The target was an N-acetyltransferase from a Geodermatophilaceae bacterium.

Target sequence: MSVRIDVTDNSAAQRYEAHADGREAGYIDYRVRDGRITLVHTEVHDDFEGKGVGSTLVKGALAQAAEAGLELLPVCPFVASYVKRHPEYVDFVPASERARFGLPETPGPT

Starting minibinder sequence: SEEAERVYREGFRYYKAAKGDEKAERLYIRLNELIIRGSEKSIRAARILLRRLRRRARRVAAQ

The predicted pose of the binder on its target:
Amino acid sequence: MSVRIDVTDNSAAQRYEAHADGREAGYIDYRVRDGRITLVHTEVHDDFEGKGVGSTLVKGALAQAAEAGLELLPVCPFVASYVKRHPEYVDFVPASERARFGLPETPGPT
Amino acid sequence: SEEAERVYREGFRYYKAAKGDEKAERLYIRLNELIIRGSEKSIRAARILLRRLRRRARRVAAQ
């Protein structure tokens, strides 16, 4: 029996939420301004550690932000590390901001 | 590092205590950027910001 993890956007609370078995398992606080989404903080609740909630939550949040056409500011250290390991997301981070998040200078966006 | 992890945990505690306060949020964001850079110099700067964030969070909590 596998744990189903759903990632939903709670815009009233300004956070993406992960629910496992109907219970909140974690969240990412975000702020949207001027077409950019800042991912501020990621939490995975202790009862759900070691179950892939953090990675699933980040992946779901990035997918939803990309579908909304938002540029990414990965302020949360967990998200910044995820982006470093998954270079396809670097293109969503404004080139002028990449150094601030420890992201490598990729081949130019042009 | 253990120092960076401690700063991150304390920063999160104060950020949460500030309950969405804009100044505290800006300080927390800057704190996280310094943690991401991770150098000894950046972590020393992060400890300074942590004190400012703590003061702001305590002011907000006293309302």
């Amino acid at each position: 029996m596998s744990v189903r993890i759903d990632v939903t956007d709670n815009s009233a609370a300004q956070r993406y939420e992960a629910h496992a078995d109907g219970r909140e398992a974690g969240y990412i606080d975000y702020r949207v301004r001027d077409g950019r989404i800042t991912l501020v903080h990621t939490e995975v609740h202790d009862d759900f550690e070691g179950k892939g909630v953090g990675s699933t939550l980040v992946k779901g949040a990035l997918a939803q932000a990309a579908e909304a056409g938002l540029e990414l500011l990965p302020v949360c250290p967990f998200v910044a590390s995820y982006v470093k390991r998954h270079p396809e997301y670097v293109d969503f981070v404004p080139a002028s901001e990449r150094a601030r998040f420890g992201l490598p200078e990729t081949p130019g966006p042009t | 590092s253990e120092e960076a992890e401690r700063v991150y945990r304390e920063g999160f505690r104060y950020y949460k205590a500030a309950k969405g306060d804009e100044k505290a949020e800006r300080l927390y964001i800057r704190l996280n950027e310094l943690i991401i850079r991770g150098s000894e110099k950046s972590i020393r700067a992060a400890r300074i910001l942590l004190r400012r964030l703590r003061r702001r969070a305590r002011r907000v909590a006293a309302q």

All structures, and all judgments of whether a mutation strengthened, weakened or preserved binding, were computed rather than measured.

## Candidate 1

Mutating the binder's tyrosine 15 to serine (helix 1) and asparagine 32 to isoleucine (helix 2) was predicted to impair binding severely. Tyr15 had hydrogen-bonded to target Asp29 and rested against Val40, while Asn32 had bonded to the Val40 backbone. Serine is much shorter than tyrosine, and isoleucine's side chain cannot hydrogen-bond, but without a reliably modelled complex neither could be singled out.

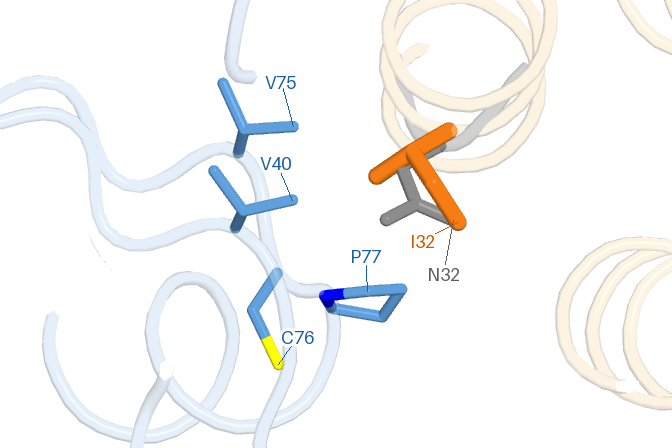
Asparagine 32 to isoleucine near target Val40, Val75 and Pro77, with the old side chain gray, the new one orange and target residues blue. Throughout, dashed lines are the polar contacts of just the one model drawn; the text counts only contacts that most of the models share.

## Candidate 2

With tyrosine 28 to serine and asparagine 32 to threonine, both in helix 2, the design was a far poorer predicted binder. Tyr28 had covered target Val40 and His41 and hydrogen-bonded to the latter. The shorter replacements probably could not reach their predecessors' partners, although the binder's placement was too uncertain to tell.

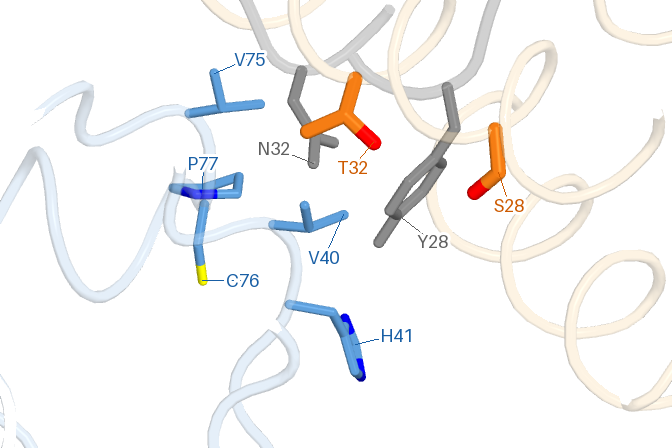
Tyrosine 28 to serine and asparagine 32 to threonine beside target Val40, His41 and Val75.

## Candidate 3

Tyrosine 15 to lysine, isoleucine 36 to glutamine and arginine 37 to glutamine together gave a much better predicted binder, which became the current lead. Lys15 formed a salt bridge with target Asp29, though close to the like-charged Arg31. In helix 2, Gln36 lost isoleucine's contact with target Phe101 but bonded to the Pro74 and Val75 backbone, while Gln37 lost arginine's bond to the Ala99 backbone. Binder Arg9 also paired with target Glu43. No single mutation could be credited.

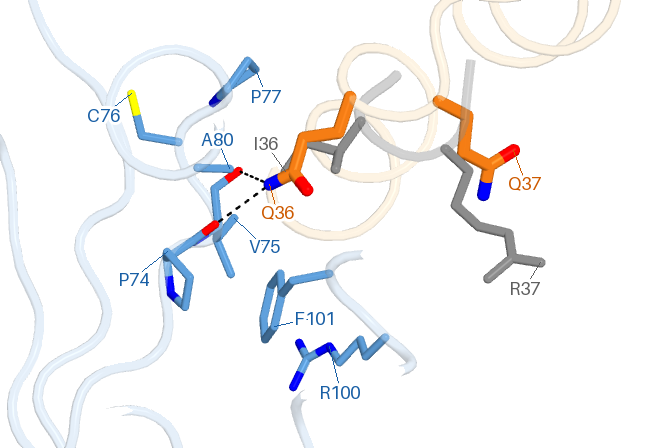
Isoleucine 36 and arginine 37, each to glutamine, near target Val75, Pro77 and Phe101.

## Candidate 4

Changing isoleucine 29 to arginine in helix 2 was predicted to be very harmful. Ile29 had lain against target Val75, whereas arginine found no lasting partner and the binder docked differently. A long, charged side chain apparently suited this hydrophobic spot poorly.

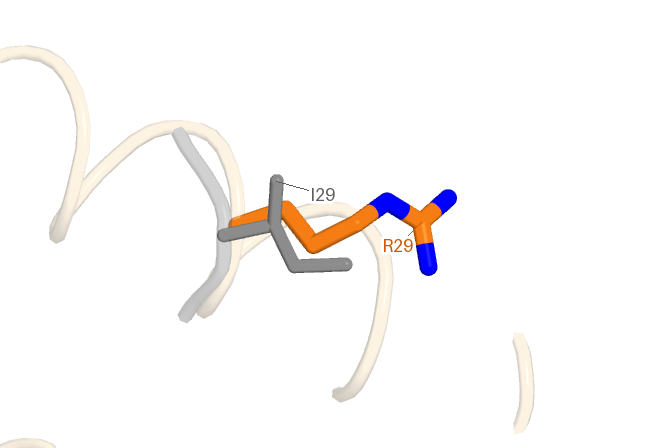
Isoleucine 29 to arginine, with the earlier binder overlaid on the new pose.

## Candidate 5

The combination of glutamate 25 to lysine, tyrosine 28 to tryptophan and isoleucine 29 to threonine was expected to be a much weaker binder. No dependable binding mode emerged. Glu25, in helix 2, had formed a salt bridge with target Arg31, which lysine would be expected to repel. A bulkier ring beside target His41 and a more polar group beside Val75 may also have contributed.

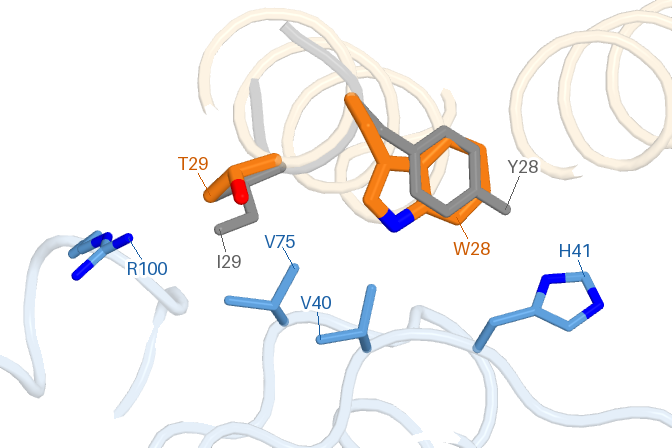
Tyrosine 28 to tryptophan and isoleucine 29 to threonine, overlaid on the earlier pose near target Val40, His41 and Val75.

## Candidate 6

Phenylalanine 12 to serine and lysine 15 to tyrosine, both in helix 1, were predicted to improve binding, and this candidate became the current lead. Phe12 had lain across target Tyr27, Asp29 and His41, while serine only grazed His41. The restored Tyr15 hydrogen-bonded to Asp29, covered Val40 and His41, and removed the positive charge near Arg31. Binder Lys16 gained a salt bridge with target Glu43, although binder Tyr8 lost its bonds to His41 and Thr42. The smaller residue 12 may have left Tyr15 room to reach His41.

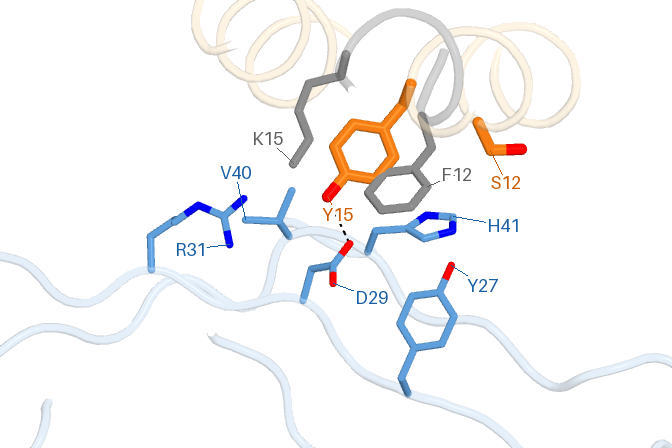
Phenylalanine 12 to serine and lysine 15 to tyrosine beside target Tyr27, Asp29, Val40 and His41.

## Candidate 7

A design carrying tyrosine 8 to phenylalanine (helix 1) and glutamate 33 to serine (helix 2) was predicted to bind worse. Phe8 kept tyrosine's contact with target Pro77. Ser33 hydrogen-bonded to target Arg100 where glutamate had made a salt bridge, so the lost charge pairing was the likelier cause.

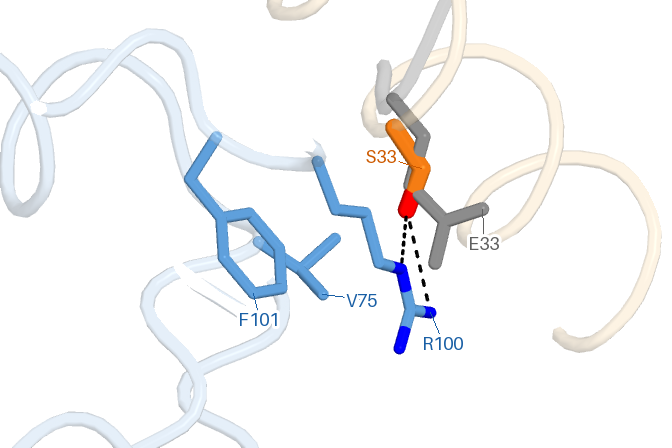
Glutamate 33 to serine near target Val75, Arg100 and Phe101.

## Candidate 8

Introducing tyrosine 15 to phenylalanine, isoleucine 29 to valine and glutamate 33 to histidine made a far poorer predicted binder. Lacking the hydroxyl, Phe15 lost the bond to target Asp29 and touched only His41. Val29 reached target Val75 but no longer Val40, and His33 leaned on Arg100 and Phe101 without a salt bridge. These modest losses may have added up.

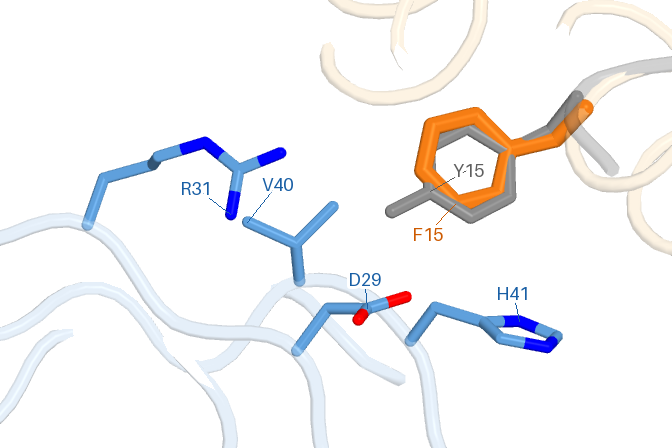
Tyrosine 15 to phenylalanine beside target Asp29, Val40 and His41.

## Candidate 9

Leucine 34 to lysine, in helix 2, was predicted to be harmless, but brought no clear gain and was not kept. Neither side chain consistently touched the target, which probably explained the tolerance.

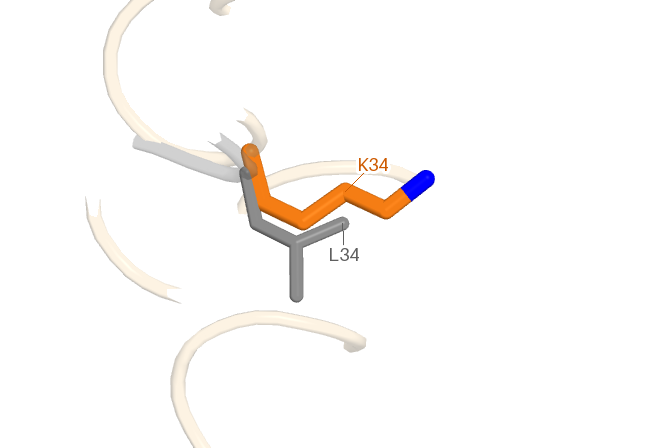
Leucine 34 to lysine, with no target residue close enough to be drawn.

## Candidate 10

Mutating serine 12 to alanine left predicted binding about the same, so the current lead kept serine. Both small residues merely brushed target His41, suggesting that the hydroxyl contributed little.

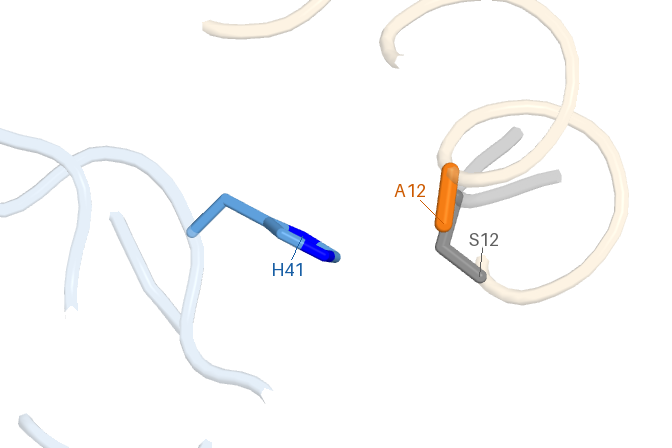
Serine 12 to alanine beside target His41.

## Candidate 11

Glutamine 36 to isoleucine, a reversion, was predicted to be helpful and entered the current lead. Glutamine's hydrogen bond to the target Val75 backbone gave way to nonpolar contacts with Val75, Pro77, Ala80 and Phe101. Binder Asn32 also regained its bond to the target Val40 backbone, and binder Ile35 reached Pro77. This hydrophobic patch appeared to prefer burial to a polar bond, implying that candidate 3 may have gained despite Gln36.

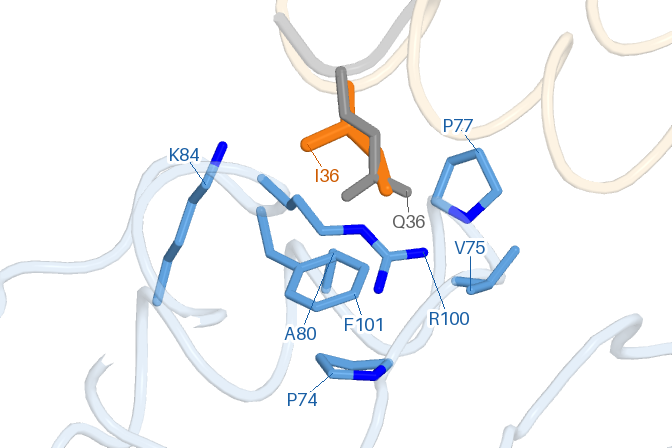
Glutamine 36 to isoleucine among target Val75, Pro77, Ala80 and Phe101.

## Candidate 12

With tyrosine 8 to histidine, the design was predicted to bind about equally well, and the mutation was not retained. Either ring rested on target Pro77, so a flat side chain seemed sufficient there.

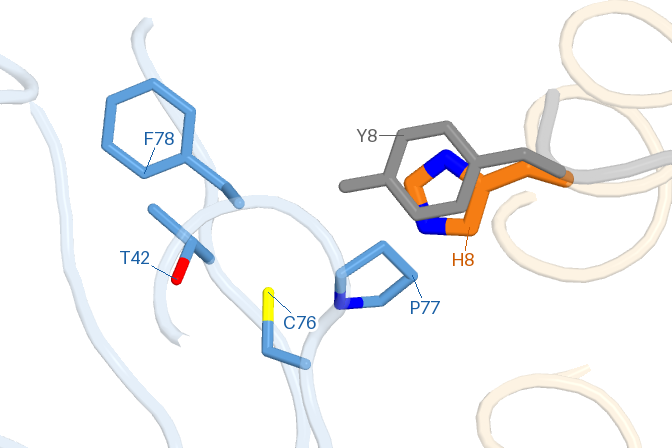
Tyrosine 8 to histidine near target Thr42, Pro77 and Phe78.

## Candidate 13

Tyrosine 28 to arginine, isoleucine 29 to valine and glutamine 37 to glycine were together predicted to impair binding greatly. Arg28 kept a hydrogen bond to target His41 but lost the ring's packing, and neither it nor Val29 reached Val40. Gln37 had by now been bonding to the backbone of target Ala99 and Arg100; glycine lost these bonds and may also have loosened helix 2.

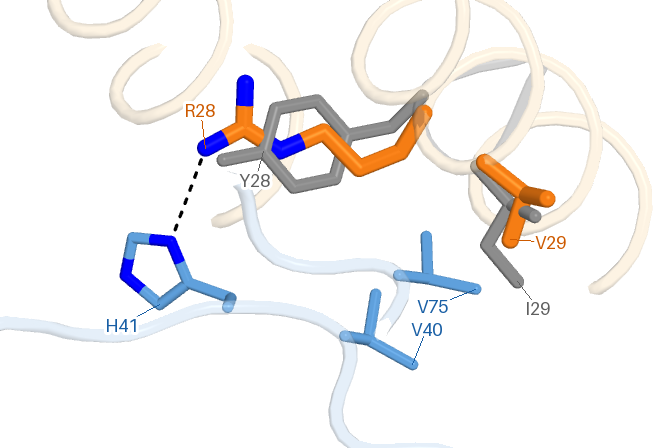
Tyrosine 28 to arginine and isoleucine 29 to valine near target Val40, His41 and Val75.

## Candidate 14

Pairing tyrosine 15 to alanine with glutamate 25 to serine gave a design expected to be a much weaker binder. Ala15 lost tyrosine's hold on target Asp29, Val40 and His41, while Ser25 offered Arg31 only a hydrogen bond in place of a salt bridge.

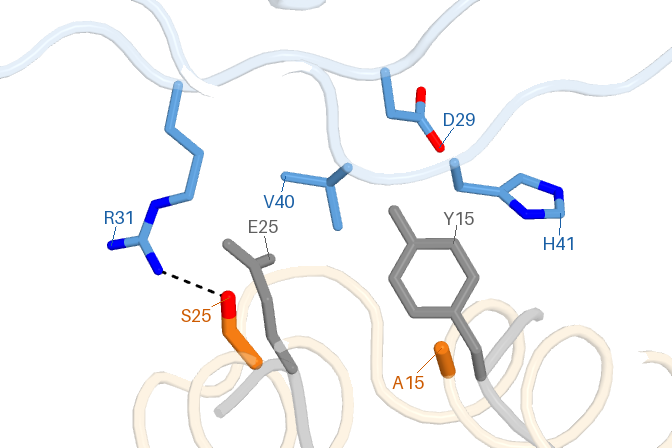
Tyrosine 15 to alanine and glutamate 25 to serine beside target Asp29, Arg31, Val40 and His41.

## Candidate 15

On its own, tyrosine 15 to alanine was predicted to bind far worse. Alanine again made no stable contact, binder Ile29 slipped off target Val40, and binder Lys19 approached the like-charged target Arg15. Losing Tyr15 could therefore account for candidate 14, leaving the cost of Ser25 unresolved.

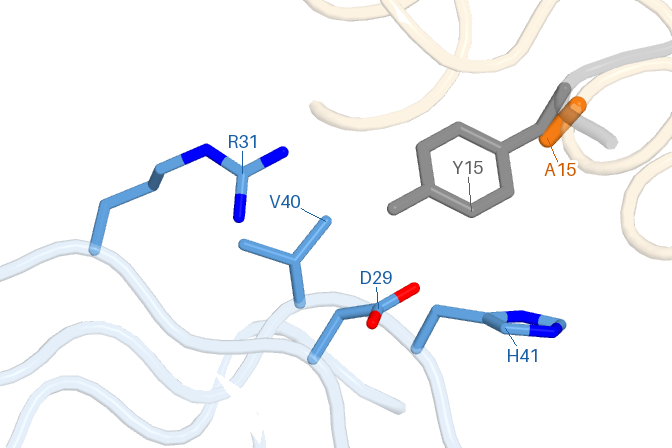
Tyrosine 15 to alanine near target Asp29, Val40 and His41.

## Candidate 16

Alanine 17 to methionine (helix 1), with glutamate 40 to proline and serine 42 to alanine (helix 3), was predicted to be harmless. None of these binder positions engaged the target steadily before or after, and the current lead was kept.

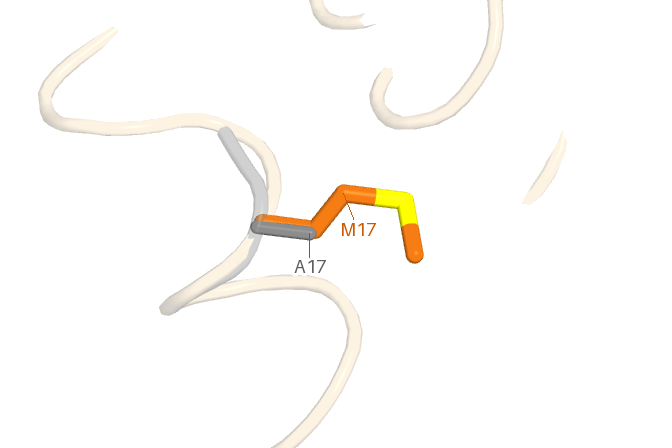
Alanine 17 to methionine, with no target residue within drawing range.

## Candidate 17

The set of lysine 16 to arginine, tyrosine 28 to leucine and isoleucine 36 to alanine produced a much poorer predicted binder. Arg16 preserved the salt bridge with target Glu43, making it the least likely cause. Leu28 touched target His41 but lost the hydrogen bond and the Val40 contact. Ala36 vacated the hydrophobic patch, making only a bond from its backbone to target Lys84, and binder Tyr15 lost its bond to target Asp29.

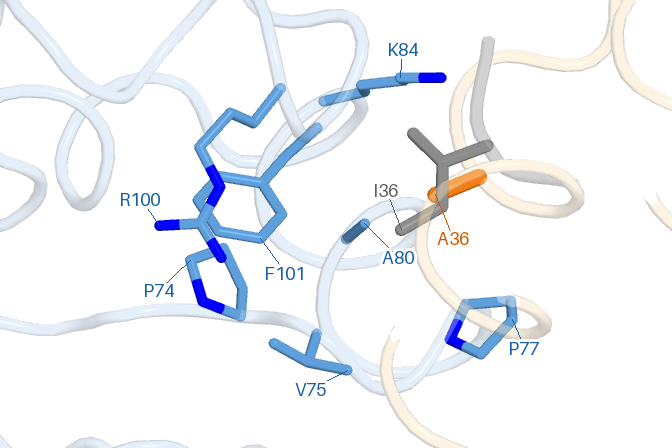
Isoleucine 36 to alanine near target Val75, Pro77, Ala80, Lys84 and Phe101.

## Final design

Candidate 11 was the best overall and was predicted to bind far better than the starting design, with a confidently modelled interface. After the two reversions, it differed only by phenylalanine 12 to serine and arginine 37 to glutamine, neither of which was tested alone.

Final sequence: SEEAERVYREGSRYYKAAKGDEKAERLYIRLNELIIQGSEKSIRAARILLRRLRRRARRVAAQ

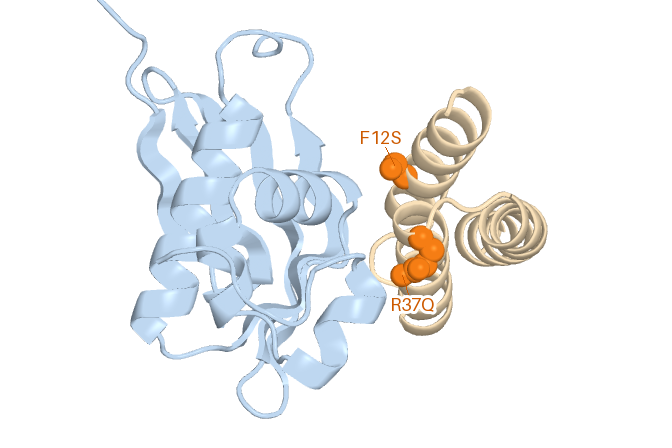
The final complex, with the target pale blue, the binder pale orange and side chains that differ from the start as orange spheres.

The predictions favored binder tyrosines at 15 and 28, covering target Val40 and His41 while hydrogen-bonding to Asp29 and His41, respectively. They favored isoleucine at 29, spanning target Val40 and Val75, and at 36, against Val75, Pro77, Ala80 and Phe101. Binder Asn32 and Gln37 supplied bonds to the target backbone, while binder Glu25, Glu33 and Lys16 complemented target Arg31, Arg100 and Glu43. A ring at binder position 8 and a small residue at 12 sufficed, and positions 17, 34, 40 and 42 tolerated the changes tried.

The clearest things to avoid were alanine at 15, arginine at 29 and, less severely, glutamine at 36. Replacing Tyr28, Asn32 or either interface glutamate also accompanied poorer predicted binding, though always alongside other mutations.